# A nanobody against a Geodermatophilus anti-anti-sigma factor

Target, an anti-anti-sigma factor from Geodermatophilus: MTAHPEDVRPLPGSMTVRDEGDGPVLCLRGEVDTEVATRFKQRQGRTPLLVDAIDAAGVSFLSSTALSILARCVEAAFAVGRRPVLRASSPIVERMLQLSGLQDDFDRPPGTSGRSEPPN

Starting nanobody, numbered sequentially like the target: QVQLQESGGGLVQPGGSLRLSCAASGTGANLKNAGWYRQAPGKERELVASIIGIDIKNYAESVEGRFTISRDNVKNTLYLQMNSLKPEDTAMYYCRDIRRNSWGQGTQVTVSS

The two are predicted to dock like this:
């Protein structure tokens, strides 16, 4: 008896929209490669990608296809007079946003790190 | 205030090509986040192509592979190269400054034999 096809496949990552009661949240986790991002685009179709927040804290890899989906979030938010909110992020996501010129198009909630200006 | 002026529309046969231009002017004008939209008679305005940030491009599925969006940041001008035109591409085409939600007046593209 053969195993189910997905039983032995790796879990590269995910890209999903989750309704958190306050509105939809785009959640990215793990290796958001071209296949993960393309499957998301196919499920989303032509619907504008207007989300209340983006959660990308668990992202270890971000494909250019996934980055284009984040740009669609920018487009959708600006169309209604808003800026997209990057609620949580990771170093790789921030680097990719910086390299693509998107870093200033996202609002980021204040951190809880306790960072302050050093005295010298 | 930002002003957007489209040009390059016209009448063309199926399979033909056109290049649309959109010049942005005025105080604070830029096209960092910009796009082309179209509206056919009796239909809602739809996104055709956009450039977000440095060079992240998105296309409507119906035009991917046939249309190319580009931007000249020195001239502050947005372009749409339209190849392999089809009758269903007939519409008024609008340039948009997405960040400011500003629109041009539109340029008509008609694809007919």
């Amino acid at each position: 008896m053969t195993a189910h096809p997905e039983d032995v496949r790796p879990l590269p990552g995910s890209m999903t929209v989750r309704d958190e009661g306050d509105g939809p949240v785009l959640c990215l986790r793990g290796e958001v490669d071209t296949e993960v991002a393309t499957r998301f685009k196919q499920r989303q179709g032509r619907t504008p990608l207007l989300v209340d927040a983006i959660d990308a804290a668990g992202v270890s890899f971000l494909s250019s296809t996934a980055l284009s989906i984040l740009a669609r979030c920018v487009e959708a938010a600006f169309a209604v007079g808003r800026r997209p909110v990057l609620r949580a992020s990771s170093p790789i996501v921030e680097r990719m946003l910086q390299l693509s010129g998107l870093q200033d198009d996202f609002d980021r909630p204040p951190g809880t790190s306790g960072r302050s200006e050093p005295p010298n | 205030q930002v002003q957007l002026q489209e040009s390059g529309g016209g009448l063309v046969q199926p399979g033909g090509s056109l290049r649309l231009s959109c010049a942005a002017s005025g105080t604070g004008a830029n096209l960092k986040n910009a796009g082309w939209y179209r509206q056919a008679p009796g239909k809602e305005r739809e996104l055709v192509a956009s450039i977000i940030g440095i060079d992240i491009k998105n296309y409507a599925e119906s035009v991917e592979g046939r249309f190319t969006i580009s931007r000249d940041n020195v001239k502050n001008t947005l372009y749409l190269q339209m190849n392999s035109l089809k009758p269903e591409d007939t519409a008024m085409y609008y340039c948009r400054d997405i960040r400011r939600n500003s629109w041009g007046q539109g340029t008509q593209v008609t694809v007919s034999s």

Every structure and binding effect below was computed, not measured.

## The hydrophobic residues of CDR2 and CDR3

With I52T/N101G, computed binding went down sharply from the starting design, the first baseline. The binder's Ile52 had rested against the target's Ala71, Val74 and Leu102, while its Asn101 only grazed the target's Ala79. The mutant could not be placed reliably. A smaller, polar threonine may suit that hydrophobic patch poorly, but neither substitution was tested alone.

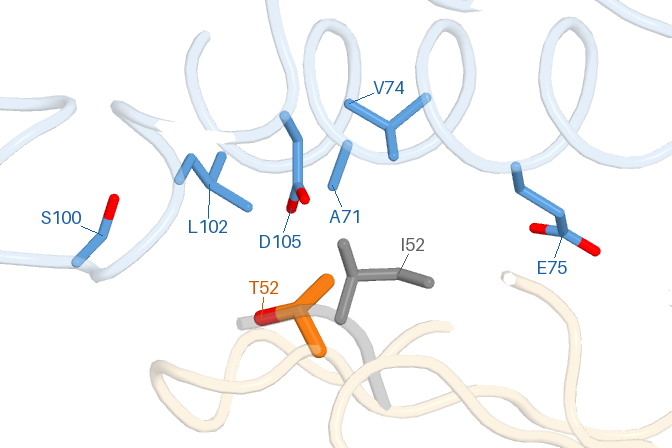
I52T on the baseline's pose near target Ala71, Val74 and Leu102, with the old side chain gray, the new one orange and target residues blue. Each close-up shows one of several predicted models, with close polar atoms joined by dashes; the text counts only contacts that most of the models share.

Computed binding went up greatly with I54V/I98L, which became the baseline. Val54 kept the backbone hydrogen bond to the target's Ser100 but lost contact with its Gly101. Leu98 stayed against the target's Phe78 and left Glu75, which the binder's Ile52 now touched. These small shifts do not readily explain the gain.

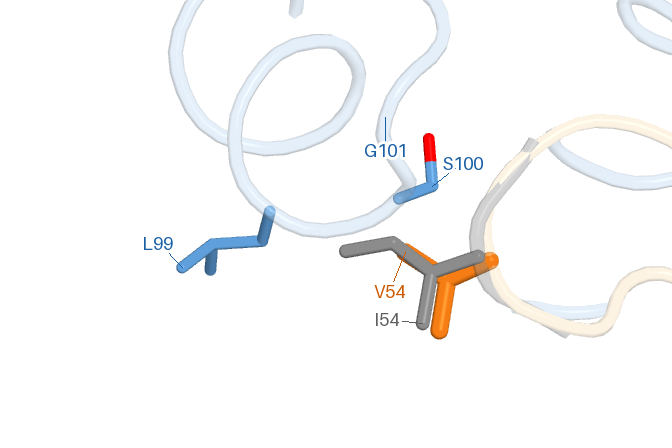
I54V beside target Leu99, Ser100 and Gly101.

## Around the target's Arg72

N58D/Y59M/R99K sent computed binding far down. Asp58 formed a salt bridge with the target's Arg72, which Asn58 had simply touched, but also brought negative charge near its Glu75. Met59 lost the backbone hydrogen bond to the target's Arg46, and Lys99, though still on the target's Phe78, approached its like-charged Arg83.

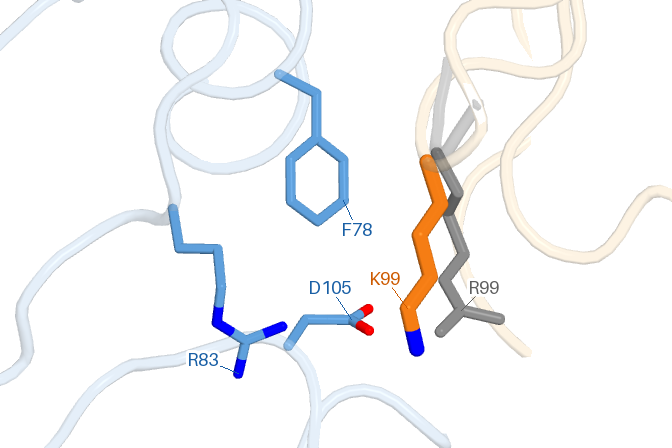
R99K with target Phe78, Arg83 and Asp105.

For K57L/N58D, too, computed binding went down steeply. Leu57 brushed the target's Ser68, where Lys57 had made no lasting contact, and Asp58 paired with the target's Lys41 and Arg72. As in the previous mutant, however, the binder's Ser50 and Ile52 lost their hold on the target's Glu75. The new salt bridges may not have repaid that disturbance.

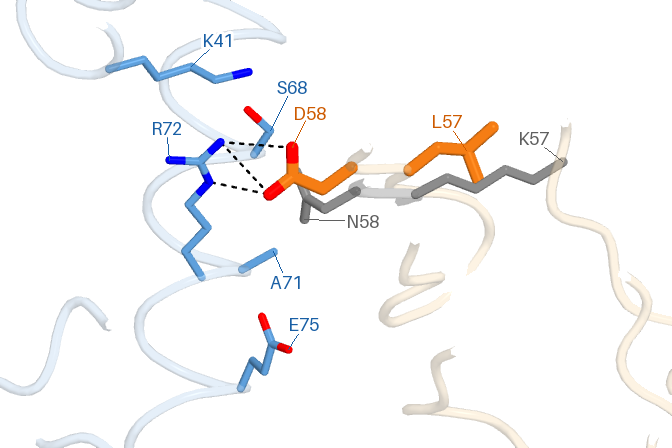
K57L/N58D near target Lys41, Ser68, Arg72 and Glu75.

Computed binding went down heavily with N33R/I56W/R99M, and no dependable complex emerged. In the baseline, Asn33 hydrogen-bonded to the target's Asp105, Ile56 lay against its Leu67, Ser68, Ala71 and Leu102, and Arg99 touched its Phe78. Tryptophan may be too bulky for the site of Ile56, though any of the three substitutions could be responsible.

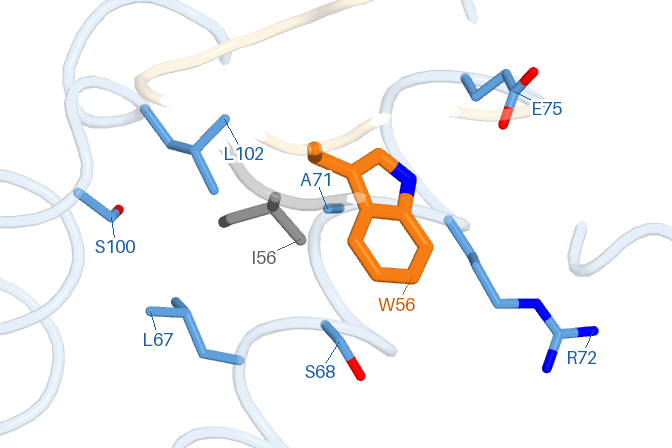
I56W among target Leu67, Ser68, Ala71 and Leu102.

N58Y alone made computed binding go up and was carried forward. Like the asparagine, Tyr58 lay against the target's Arg72. An aromatic ring can offer arginine a broad face without adding charge, which may explain a gain that came with no new contact partner.

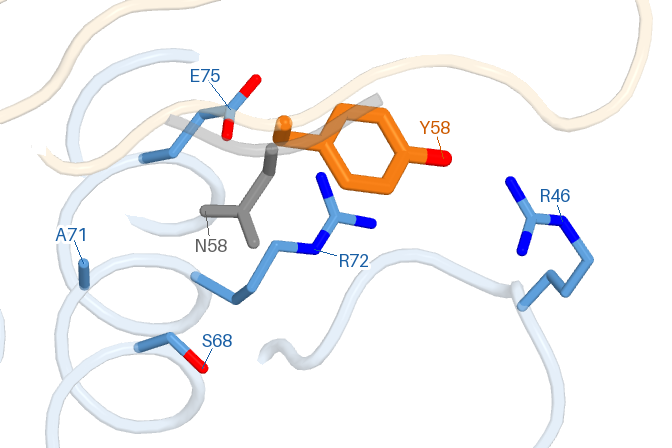
N58Y beside target Ser68, Arg72 and Glu75.

## The Phe78 patch and its surroundings

When R99K was tried by itself, computed binding went down. In this baseline the binder's Arg99 touched the target's Phe78, hydrogen-bonded to the backbone of its Gly101 and formed a salt bridge with its Asp105. Lysine kept only the Phe78 contact and sat near the target's Arg83. Arginine's longer reach and forked tip seem to matter beyond its charge.

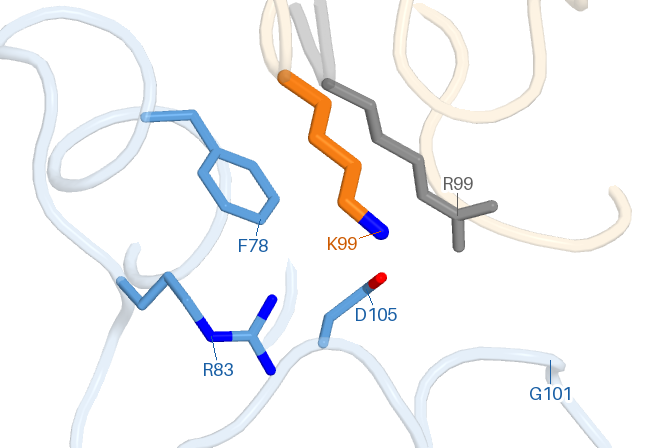
R99K with target Phe78, Arg83, Gly101 and Asp105.

L98F drove computed binding far down. Leu98 had covered the target's Phe78 and Ala79, whereas the ring lay against Glu75 and Phe78. The binder's Ile52 also lost contact with the target's Val74 and Glu75, suggesting that the extra bulk unsettled the neighboring loop.

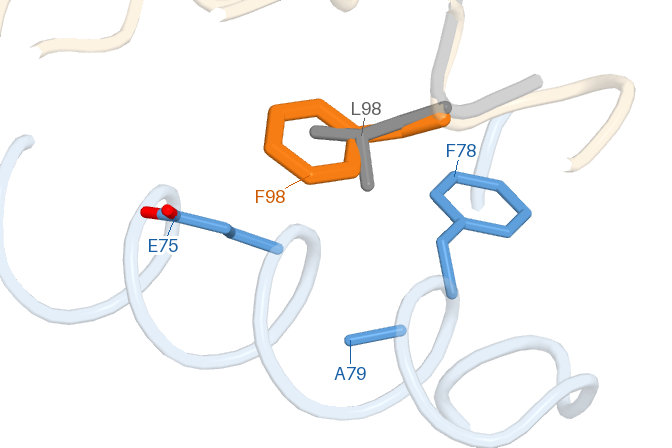
L98F against target Glu75, Phe78 and Ala79.

With N33E/L98F/R99Y, computed binding again went down sharply, this time without a trustworthy pose. The mutant repeated the unfavorable Phe98, removed the arginine that paired with the target's Asp105, and put an acid in place of Asn33, another partner of Asp105. Charge repulsion there is plausible but unproven.

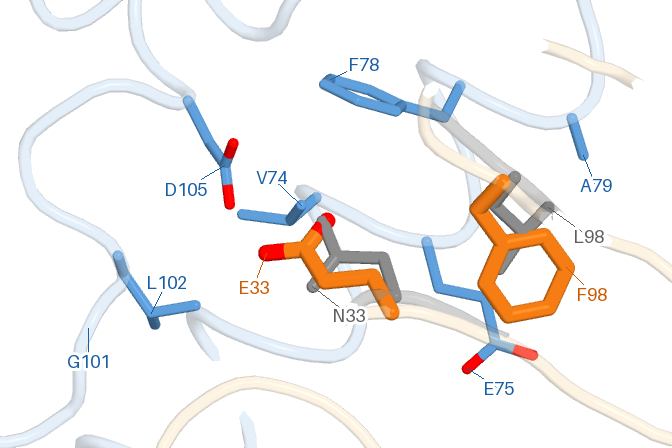
N33E/L98F on the baseline's pose near target Phe78, Ala79 and Asp105.

Computed binding went far down for N33P/I52F/I56V, and the binder shifted on the target. Pro33 traded the hydrogen bond to the target's Asp105 for contact with its Phe78. Phe52 added the target's Leu102 to the isoleucine's partners, while the shorter Val56 lost the target's Ala71. The binder's Ser50 and Arg96 lost hydrogen bonds to the target's Glu75 and Ala79, respectively, so the new contacts apparently came at the expense of the overall fit.

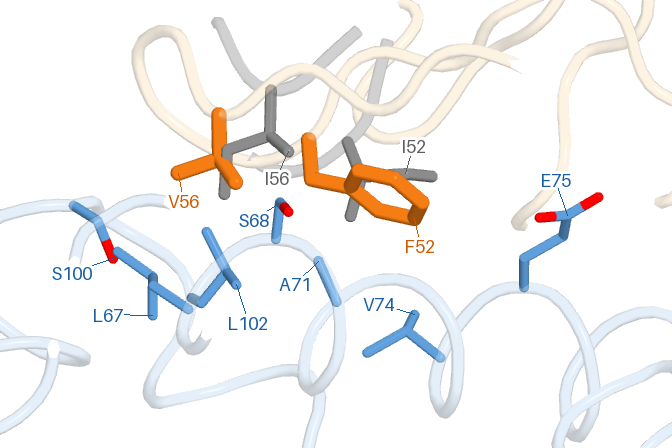
I52F/I56V near target Leu67, Ala71, Val74 and Leu102.

G53L/Y58L/L98P also took computed binding far down, leaving the pose uncertain. Gly53 had sat lightly against the target's Ser100–Leu102 stretch, perhaps with little room for leucine. The mutant also gave up the ring on the target's Arg72 and put a rigid proline where Leu98 had met the target's Phe78 and Ala79.

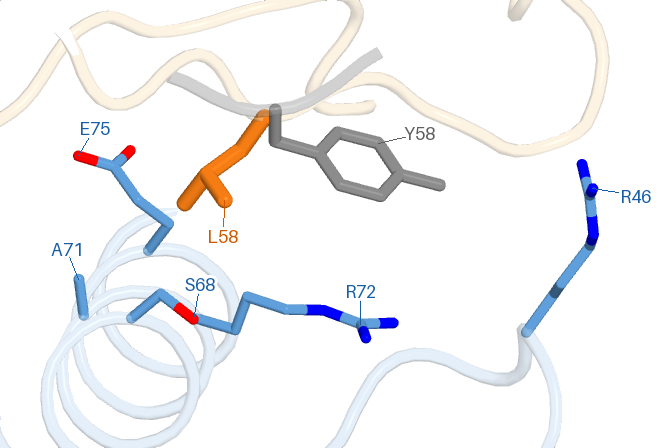
Y58L near target Ser68, Arg72 and Glu75.

L98N was enough on its own for computed binding to go down greatly, with no credible placement of the binder. Asparagine is close to leucine in size, so its polar amide probably made a poor partner for the target's Phe78 and Ala79.

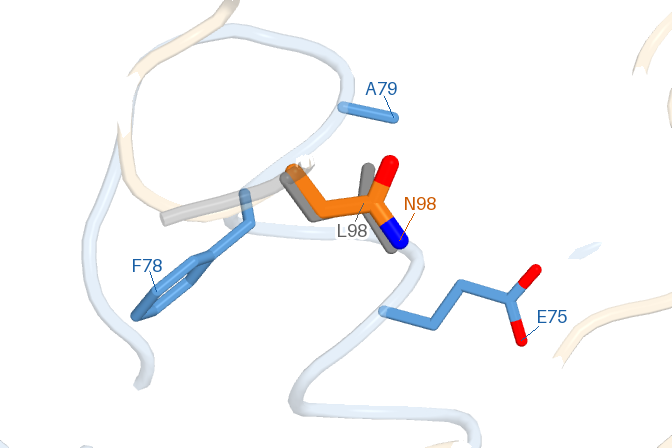
L98N on the baseline's pose beside target Glu75, Phe78 and Ala79.

## CDR1 and the neighboring loops

Computed binding went up with N30D/K32Q/N33V, and all three substitutions joined the baseline. Position 30 made no stable contact before or after, and Gln32 gave up the lysine's faint touch on the target's Gly101. Val33 exchanged the hydrogen bond to the target's Asp105 for contact with its Phe78. More nonpolar cover for that ring may have helped, but no mutant isolated Val33.

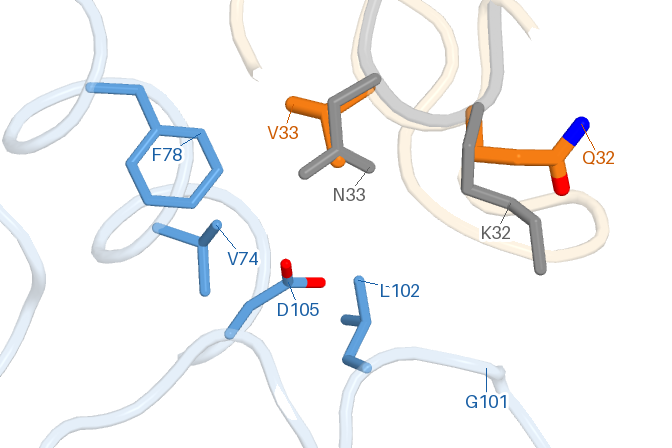
K32Q/N33V near target Phe78, Gly101 and Asp105.

Under G53A, computed binding went down. Ala53 pressed against the target's Leu102, which glycine had only skimmed, but the binder's Ile52 lost that residue and its Val54 lost the backbone hydrogen bond to the target's Ser100. Even a methyl group appeared to push the loop away, in keeping with the earlier Leu53 mutant.

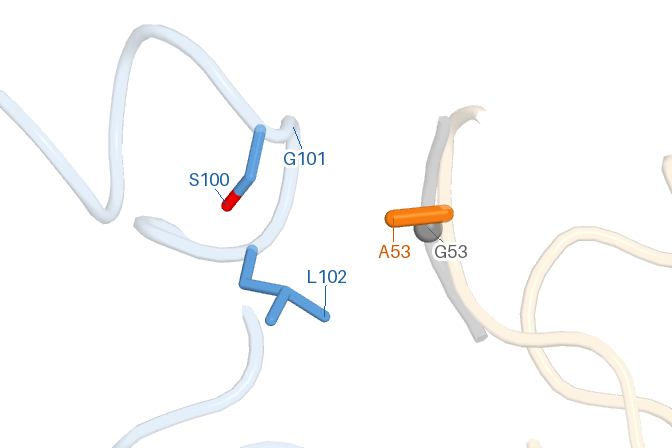
G53A beside target Ser100, Gly101 and Leu102.

I52V/Y58W/L98V brought computed binding down by a wide margin. Val52 no longer reached the target's Glu75, although Val98 now did, and Trp58 spread from the target's Arg72 onto its Lys41 and Ser68. The binder's Ser50 and Arg99 lost their hydrogen bonds to the target's Glu75 and Gly101, respectively, which may have outweighed the wider contact.

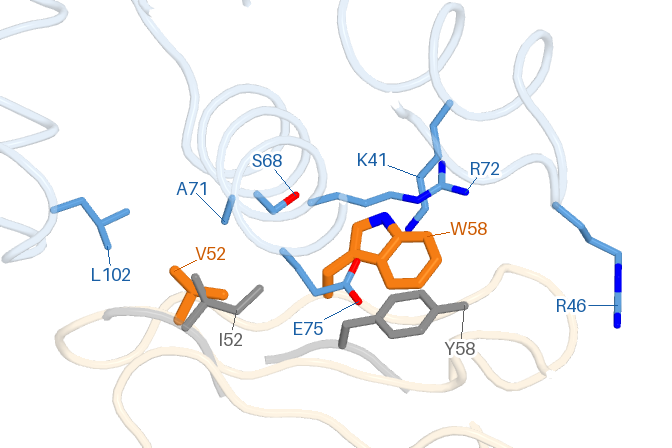
I52V/Y58W near target Lys41, Ala71, Arg72 and Leu102.

For I56E/L98T, computed binding went down. Glu56 gained a hydrogen bond to the target's Ser68 but lost the isoleucine's contact with its Leu67. Thr98 kept the leucine's partners, while the binder's Arg99 let go of the target's Gly101. Both substitutions put polar groups on largely nonpolar surfaces, a likely cost.

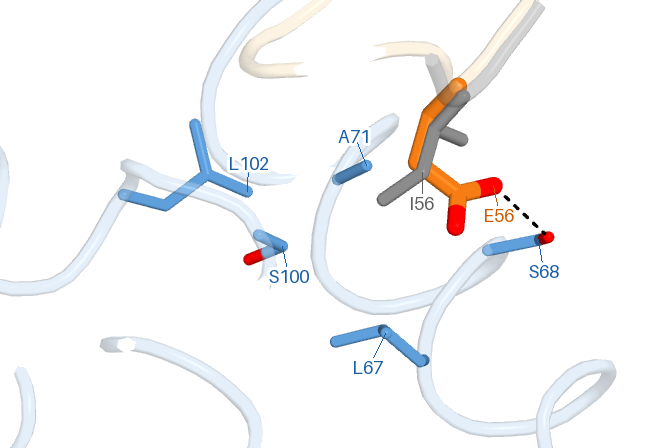
I56E near target Leu67, Ser68 and Ala71.

Computed binding went down with S50Y. The binder's Ser50 had hydrogen-bonded to the target's Glu75. Tyrosine instead lay against the target's Arg72 and Glu75 and bonded to the Arg72 backbone, while the binder's Ile52 lost Glu75. The small hydroxyl side chain seemed the better fit.

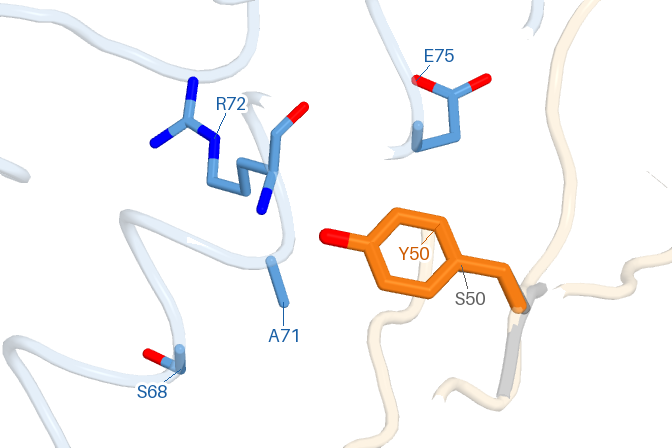
S50Y beside target Arg72 and Glu75.

## The interface as a whole

The best design carried N30D/K32Q/N33V/I54V/N58Y/I98L. Its interface was modelled with confidence, and its computed binding was far above that of the start.

Final sequence: QVQLQESGGGLVQPGGSLRLSCAASGTGADLQVAGWYRQAPGKERELVASIIGVDIKYYAESVEGRFTISRDNVKNTLYLQMNSLKPEDTAMYYCRDLRRNSWGQGTQVTVSS

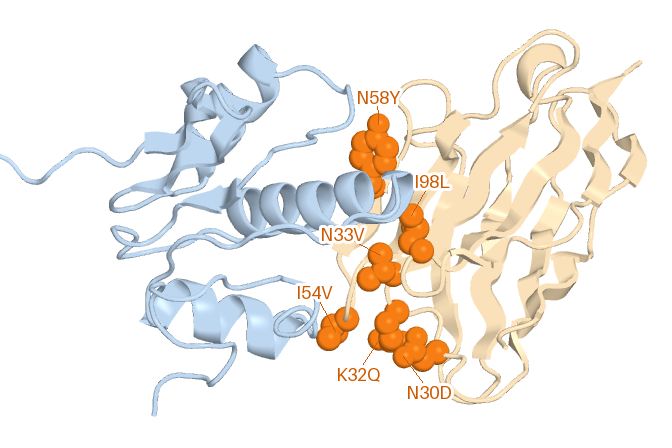
The final complex, with the target pale blue, the binder pale orange and side chains that differ from the start as orange spheres.

The predictions favored moderately sized aliphatic side chains on this target's helices: the binder's Ile52 and Ile56 over the region around target Ala71, and its Leu98, probably helped by Val33, on target Phe78. They favored tyrosine at binder position 58 against target Arg72, serine at 50 for target Glu75, and arginine at 99 to reach target Gly101 and Asp105. Glycine at binder position 53 appeared to let Val54 bond to the backbone of target Ser100.

The changes to avoid, by these predictions, were added bulk at binder positions 50 and 53, phenylalanine or asparagine at 98, and lysine at 99. Aspartate at 58 was also suspect, although it was only tested alongside other substitutions. A new salt bridge or a wider contact was generally not favored when it cost the binder its existing hydrogen bonds.